Researcher: An arginine stands among the leucines and isoleucines of this site, on a tetratricopeptide repeat protein 7 N-terminal domain-containing protein from Rhabditida.

The target sequence is: MSSKLKGSRLEAEVDRCRSECNWKRMAEVLNWVRSKNSGMEQFADLLEGELILETFIENQSEYLTPNKENYDHLRKADGLLQESLTENAGSNVIVMDTRLLLAKLYYFSANYCEAIANVEKSKLDQAGTPFETLRSLKLVAEAYAVKGFSLEHLSAKEDRRQDKNKIQILYCFEKSAELAICYVTELEKSLNAASRTPAPVSTTGANADKIGDLLETTLERVPLLTLRKNVYDKRWDAQGVEWYRKIMTSLGDKSVGERLQQRLSRQLAEVLIRGMLESDYEKSSLNNSLSVSKKSQSLGFYTGSHKGYFSPVSRLEEILLLLLISEVLSTRDVILSRSDDLQSSRRESIQDATMVHNLLTMLIAFPLARLICIV

The starting minibinder is: MSEEERRRRLERLMERYLELVQELVQIFLEFPRSGDRSRPARREFKREQIETLAKIARVLVQIFEVAQ

The two are predicted to dock like this:
């Protein structure tokens, strides 16, 4: 029998559920929030609206796409969030949270005008940094993505394009990507800290270690938008390549975002193979931001080569590295998805041999095919 | 560079390549057998793989340059 929480303990549990994306536990906690003298009664409509929205998104088997029919499942959440705006008009924090959740709700309902309006009414550009919680950082990063995607959808429906919308779209995606990079860093720190404490094995939400579809799509989109901003200026191509490198560097050896890193690696390799001549290739400029007098090792992917990390010096080297990384990250999914309770078995030995075979095939066949084409 | 020097350099590069491939295979075989699936262990596993791949990519480029 769970003890009922109230006051500051209830608030802490709500914050934990939100940060861990533990919506099953949040449903339990919401009963306590609505109870008499909980100390959090004013948040009940906000939290229930958030729960409905996030549960709907989580329950999708694939990336959720905007669709007017999604609103049928979100109508109650809309009503609850609207009540929260009325009930909490005096609290800037609650109003901002509610507006950002409404924007997300309307975006997935394909109501792009209302999505944009709610982001603008939240006064997001006036919000200070740093953000106080992991959840609020994610919510703000998602809000910029919601506005960017909504503007794109509206621009695609009109037969003409406005330069102001293009500038605003890129601003939204770049701002979202910058915040998403911060979120990835803070999420990794949070997960590492949780590993040191006695782990409640089954209390963590299914998506606690995920970046989220909106932010992953944004991180994949911003390099592409930069690559195609101006056909007359090859410097935009270089900026798009640098966005890929920046995101790859931020992901680095972190466990968070590994599938995204695999996709970005393959995408950048394809850009370098098909979209860039050898004469237009430039090395990563991420190392160029380092001080000449700095004695500390430049660590990480693209920023230095200490302890085996490296900065590729040629187009071919970068292509090879990216393709190798993409393939190895795919193979890691197979290894990491194997059950920890599997004994040493013939099946596991066969899986190991298959993995070695795939690595050898990749490492042998790809260089040979390349060599044959060059000759 | 003489033909003999070029051949000796290619032989050394191929030996280094095979050593790195063997090292990568060992990393892949040892991690599942350790039983440690903690986040620090998974991060170290990824770090070792990426570092070894970076060395492999560099050696492959050198091999292509010598073989030209």
């Amino acid at each position: 029998m769970s003890s009922k929480l109230k006051g500051s303990r209830l608030e802490a549990e709500v914050d934990r559920c939100r940060s861990e994306c533990n919506w099953k536990r949040m449903a339990e906690v919401l009963n306590w929030v609505r109870s008499k003298n909980s100390g959090m009664e004013q948040f009940a409509d906000l939290l229930e609206g958030e729960l409905i929205l996030e549960t709907f998104i989580e329950n999708q088997s694939e990336y959720l796409t905007p669709n007017k029919e999604n609103y049928d499942h979100l109508r109650k959440a809309d009503g609850l969030l609207q009540e929260s705006l009325t009930e909490n008009a005096g609290s800037n924090v609650i109003v901002m949270d509610t507006r950002l959740l409404l924007a997300k709700l309307y975006y997935f309902s394909a109501n792009y005008c209302e999505a944009i309006a709610n982001v603008e009414k939240s006064k997001l550009d006036q919000a200070g940094t740093p953000f106080e919680t992991l959840r609020s950082l994610k919510l703000v990063a998602e809000a910029y993505a919601v506005k960017g995607f909504s503007l794109e959808h509206l621009s695609a429906k009109e037969d003409r394009r406005q330069d102001k919308n293009k500038i605003q779209i890129l601003y939204c995606f770049e701002k979202s990507a910058e915040l998403a990079i911060c979120y990835v860093t803070e999420l990794e720190k949070s997960l590492n800290a949780a590993s040191r404490t006695p782990a409640p094995v089954s209390t963590t939400g299914a998506n606690a270690d995920k970046i989220g579809d909106l932010l992953e799509t944004t991180l994949e989109r911003v390099p592409l938008l930069t690559l195609r901003k101006n056909v007359y200026d090859k410097r935009w191509d270089a900026q798009g390549v640098e966005w890929y490198r920046k995101i790859m560097t931020s992901l680095g050896d972190k466990s968070v975002g590994e599938r995204l890193q695999q996709r970005l690696s393959r995408q950048l390799a394809e850009v370098l193979i098909r979209g860039m001549l050898e004469s237009d290739y430039e090395k990563s400029s991420l190392n160029n931001s380092l001080s000449v007098s700095k004695k500390s090792q430049s660590l990480g992917f693209y920023t230095g080569s200490h302890k085996g990390y490296f900065s590729p010096v040629s187009r071919l080297e970068e292509i090879l590295l990216l393709l190798l990384i993409s393939e190895v990250l795919s193979t890691r999914d197979v290894i990491l998805s194997r059950s920890d309770d599997l004994q040493s078995s013939r099946r596991e030995s066969i899986q190991d041999a298959t993995m070695v075979h795939n690595l050898l095939t990749m490492l042998i066949a790809f260089p040979l095919a390349r060599l044959i084409c060059i000759v | 560079m003489s033909e003999e020097e070029r051949r000796r350099r290619l032989e050394r590069l191929m030996e280094r390549y095979l050593e790195l491939v063997q090292e990568l295979v060992q990393i892949f075989l040892e991690f599942p057998r350790s039983g440690d699936r903690s986040r620090p262990a998974r991060r170290e596993f990824k770090r070792e793989q990426i570092e070894t791949l970076a060395k492999i990519a560099r050696v492959l480029v050198q091999i292509f340059e010598v073989a030209q």

How do they meet?

Modeller: Every structure and outcome here is a computer prediction, not a measurement. Positions up to 68 are the binder's, and higher numbers are the target's. That arginine, R332, touches F45 and Q49 on the binder's second helix. Nearby, the first helix covers a hydrophobic patch, while basic binder residues face the target's E188, D253 and E258.

Researcher: What do R37E, I50V and Q68M do in round one?

Modeller: They are predicted to be strongly deleterious. Loop residues E37 and M68 make no lasting contact. I50, in the second helix, grazed G252, whereas V50 rests on F301 and F310. K46 stops packing against E258 and R332, which may matter, but no substitution can be singled out.

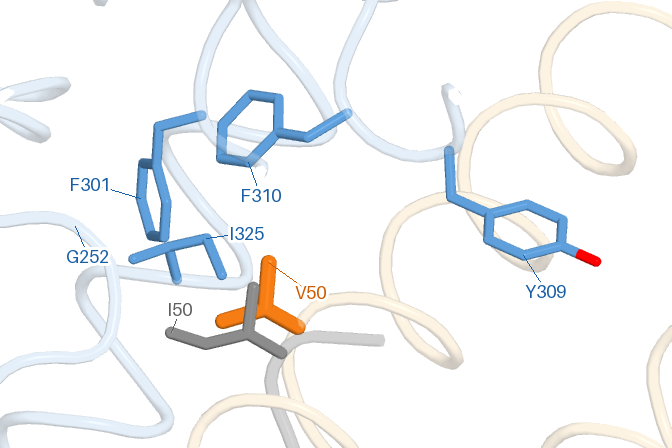
I50V near G252, F301 and F310, with the old side chain gray, the new one orange and target residues blue. Only one of the repeated predictions is pictured each time, with dashes for its possible hydrogen bonds; only those that persist from model to model count as bonds in the text.

Researcher: And A67M, at the end of the second helix?

Modeller: The prediction is beneficial. Alanine had no stable contact, while methionine reaches P367, R370 and L371, probably because its long, flexible side chain spans the gap. It joins the parent sequence, the best design so far, against which each round is judged.

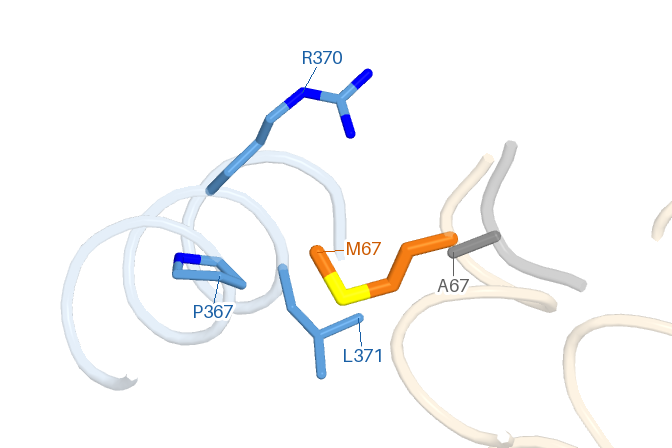
A67M beside target P367, R370 and L371.

Researcher: What about L10I, early in the first helix?

Modeller: It is predicted to be neutral, so the parent sequence stays. Leucine lay against L371 and isoleucine lets go, suggesting that this contact adds little.

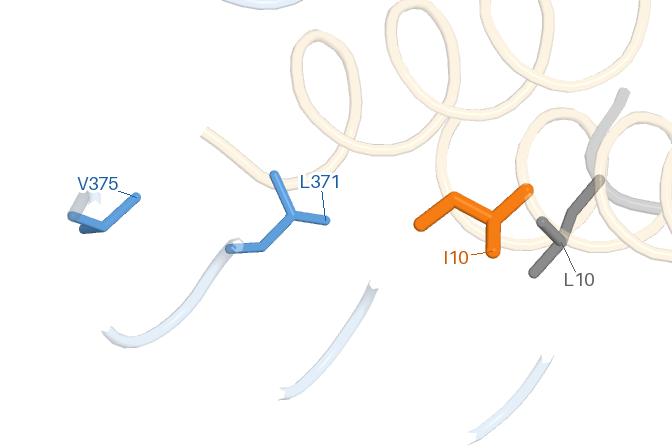
L10I with target L371 and V375.

Researcher: Round four combines L53A, K55R and F64H in the second helix.

Modeller: Together they are predicted to be beneficial, and all enter the parent sequence. L53 packed against L324, I325 and V328, while alanine only brushes L324 and V328. Position 55 has no steady contact either way. H64 keeps phenylalanine's contact with L316 but trades L320 and P367 for L371. F28 and F31 now reach R332, so the first helix may settle better, though the credit cannot be divided.

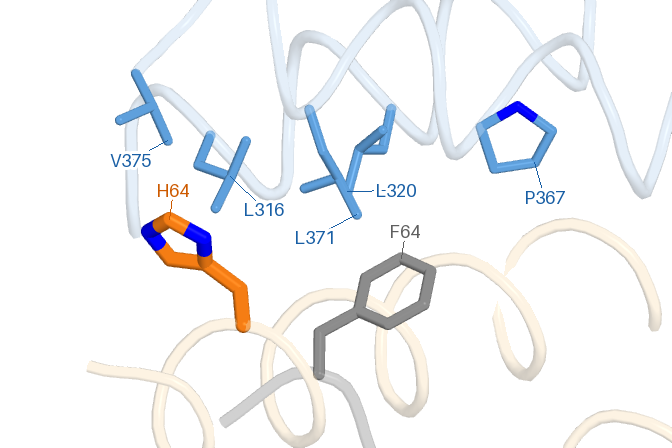
F64H among target L316, L320, P367 and L371.

Researcher: How does P32I fare?

Modeller: The predicted effect is strongly deleterious. Proline, at the end of the first helix, sat on I335. Isoleucine meets D352 instead, and neighbouring F31 loses R332 and I335. Proline's rigid ring may shape the backbone that positions F31.

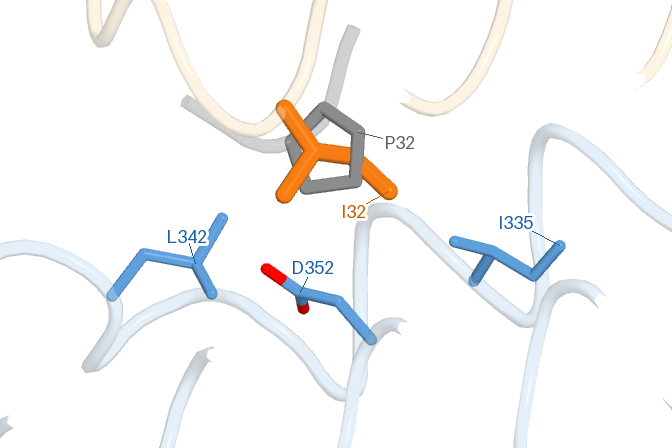
P32I with target I335, L342 and D352.

Researcher: What follows from F28H, R39D and F45Q?

Modeller: This set is predicted to be deleterious and is dropped. F28 spanned V328, T331, R332, I335 and L359, while the more polar histidine keeps only T331 and I335. At the start of the second helix, D39 loses arginine's contacts, including a salt bridge to D209. Q45 hydrogen-bonds to R332, which phenylalanine only skimmed, but the binder shifts and F31 loses R332 and L336.

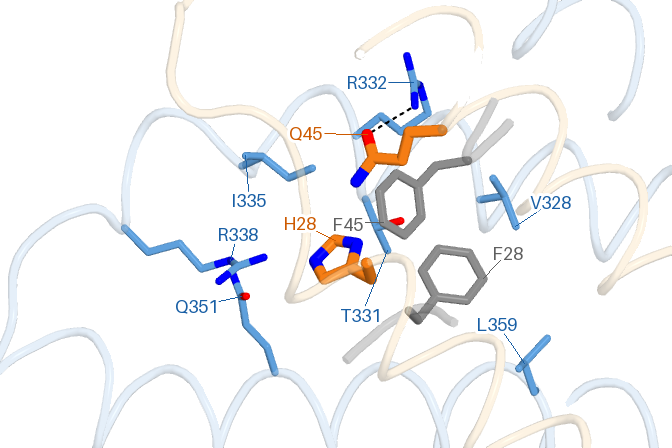
F28H and F45Q around target V328, T331, R332 and I335.

Researcher: And F45Y, R47E and Q49N, along the second helix?

Modeller: A strongly deleterious result is predicted. Y45 skims R332 as phenylalanine did, and N49 preserves glutamine's hydrogen bond to it. R47 formed a salt bridge with D253, so E47 puts two negative charges together. Repulsion is a plausible cause, although F31 also loses R332 and I335.

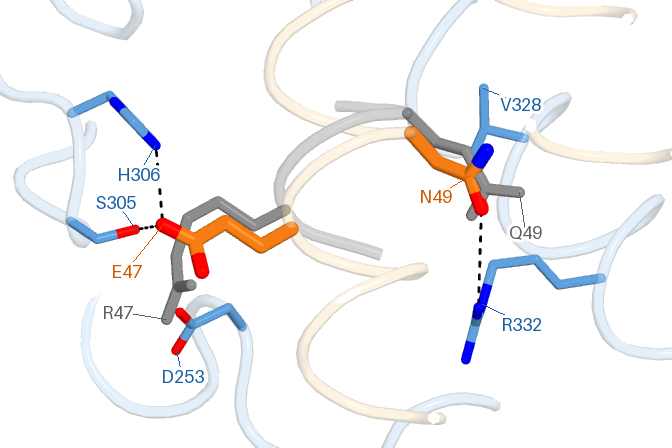
R47E and Q49N with target D253, V328 and R332.

Researcher: Round eight is V61A.

Modeller: That is predicted to be neutral and is not kept. Valine, late in the second helix, touched L316 and E317, and alanine retains only E317. H64 picks up I374, perhaps compensating.

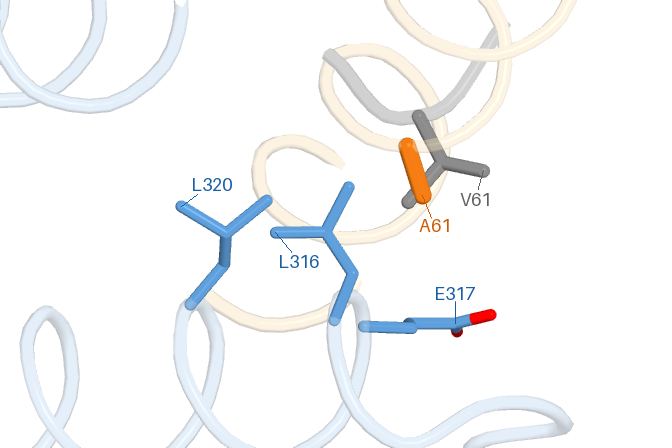
V61A beside target L316, E317 and L320.

Researcher: What of Y17F, F28I and G35P?

Modeller: The combination is predicted to be deleterious. F17, in the first helix, gives up tyrosine's faint contacts with L363 and I364, and loop position 35 stays unengaged. I28 merely grazes T331, I335 and L359, so it seems too small to replace the aromatic ring, though it is not tested alone.

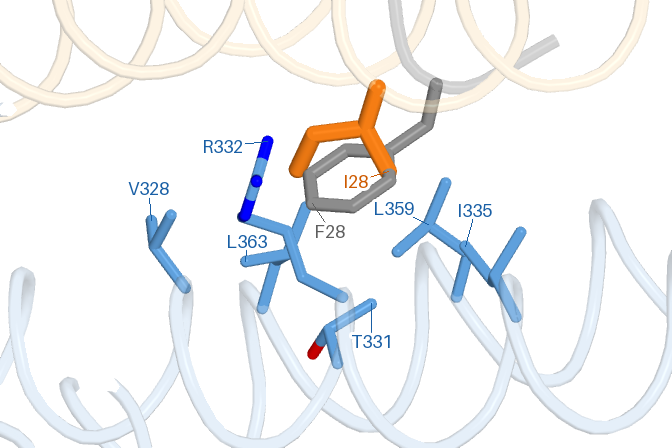
F28I with target V328, T331, R332, I335 and L359.

Researcher: How about P32M, I50T and A53K?

Modeller: They are predicted to be strongly deleterious, and the binder has no reliable placement, so its new contacts are unknown. In the parent sequence, P32 rests on I335, I50 on I325, and A53 lightly on L324 and V328. Losing proline again, or bringing polar groups to that hydrophobic surface, could be responsible.

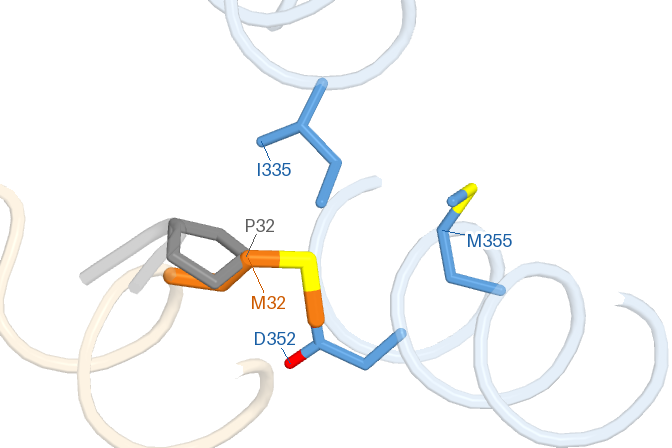
P32M, laid onto the parent sequence's pose, near target I335, D352 and M355.

Researcher: Round eleven brings L24V, R47N and H64Y.

Modeller: Here the prediction is strongly deleterious. V24, in the first helix, packs against L363, which leucine only brushed. Y64 keeps L316 but exchanges L371 for V375. Uncharged N47 forfeits the D253 salt bridge, and F28 and F31 both leave R332. As in round seven, the missing bridge is a suspect, but other substitutions accompany it.

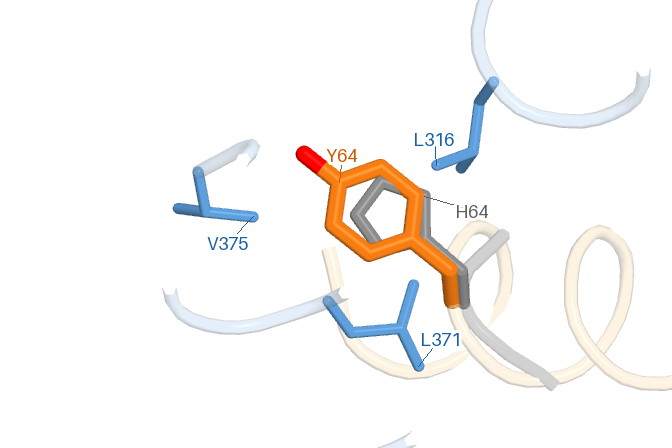
H64Y with target L316, L371 and V375.

Researcher: What does I50L do alone?

Modeller: Its predicted effect is neutral, leaving the parent sequence unchanged. Leucine keeps isoleucine's contact with I325 and adds V328, so a hydrophobic side chain of equal size seems to serve equally well.

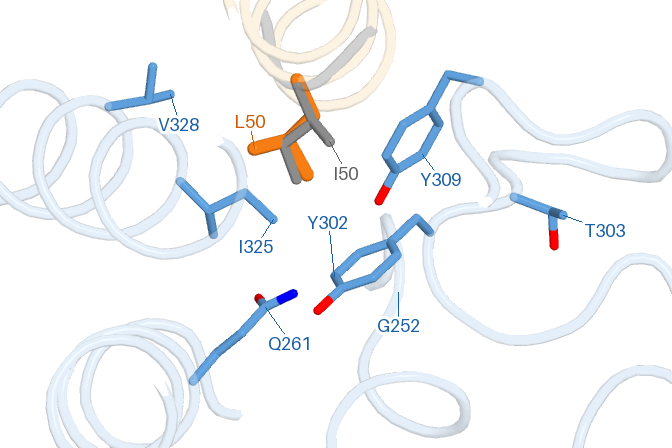
I50L near target I325 and V328.

Researcher: And F28I, R39Y and A57Q?

Modeller: This trio is predicted to be strongly deleterious. I28 holds only I335 and L359. Y39 loses the D209 salt bridge but spreads over E188, L191, N192, S255 and V256. Q57, in the second helix, keeps alanine's L320 and L321, adds L324 and hydrogen-bonds to the E317 backbone. The binder shifts and F31 loses R332 and I335, so the added contacts may come at the expense of the overall fit.

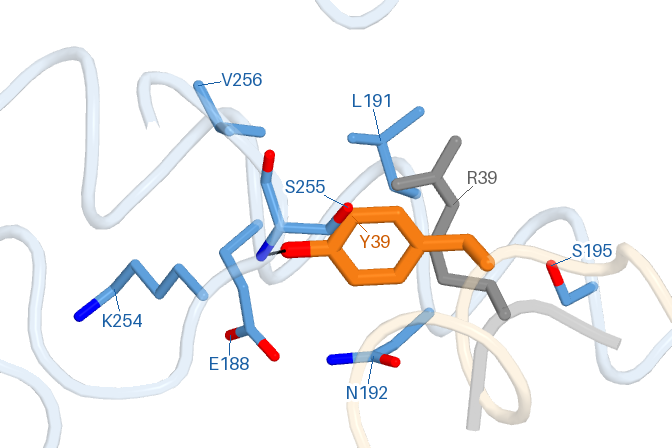
R39Y among target E188, L191, N192, S255 and V256.

Researcher: What happens with F31M, R39E and K46E?

Modeller: They are predicted to be strongly deleterious, with no trustworthy binding arrangement. F31 covered R332, I335 and L336, and R39 paired with D209. K46, in the second helix, paired with E258 and hydrogen-bonded to Q261 and the backbone of G252 and K254. Glutamate would probably be repelled at these acidic spots, although losing the F31 ring may also count.

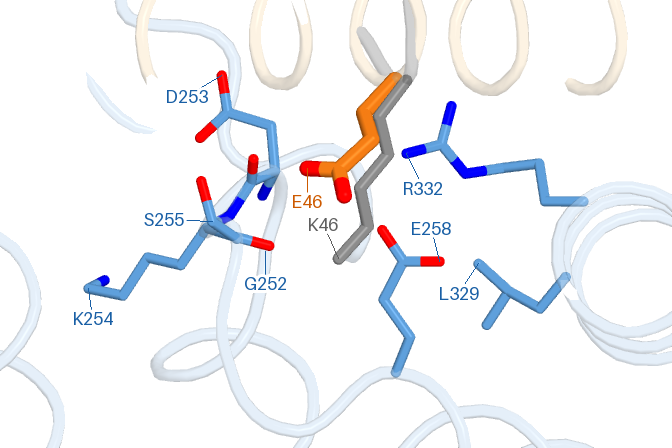
K46E, laid onto the parent sequence's pose, near target G252, D253, K254 and E258.

Researcher: What about R39P, P40R and R55K?

Modeller: These are predicted to be neutral and are not adopted. P39 keeps only L191, R40 grazes N192 and S195 where proline grazed S195, and K55 newly touches Y309. R42 takes over the D209 salt bridge, which may explain why R39 is replaceable here.

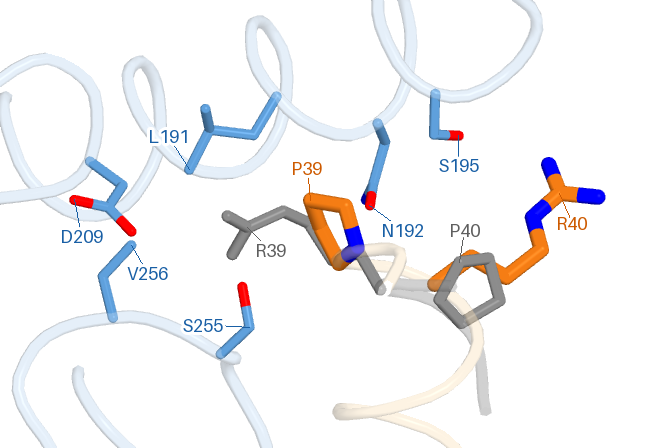
R39P and P40R near target L191, N192, S195 and D209.

Researcher: Which design is best overall?

Modeller: The parent sequence from round four, carrying L53A, K55R, F64H and A67M. It is predicted to be far better than the start, with a confidently modelled interface, although M67's contacts from round two are no longer evident.

Its sequence is: MSEEERRRRLERLMERYLELVQELVQIFLEFPRSGDRSRPARREFKREQIETAARIARVLVQIHEVMQ

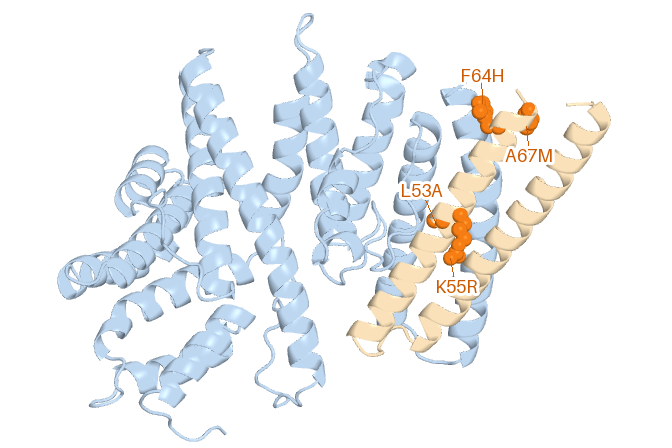
The final complex, with the target pale blue, the binder pale orange and side chains that differ from the start as orange spheres.

Researcher: What does this target want from a binder?

Modeller: The predictions favor aromatic F28 and F31 around the target's R332 and I335, with proline at 32 and Q49 hydrogen-bonding to R332. They favor positive K46 and R47 facing E258 and D253, and an arginine within reach of D209. Along the second helix, they favor isoleucine or leucine at 50, alanine at 53 and 57, histidine at 64 and methionine at 67.

They disfavor replacing P32, shrinking F28, placing acidic residues at 39, 46 or 47, and putting long polar side chains at 53 or 57. Apart from P32I, those warnings come from combined substitutions, so each is tentative.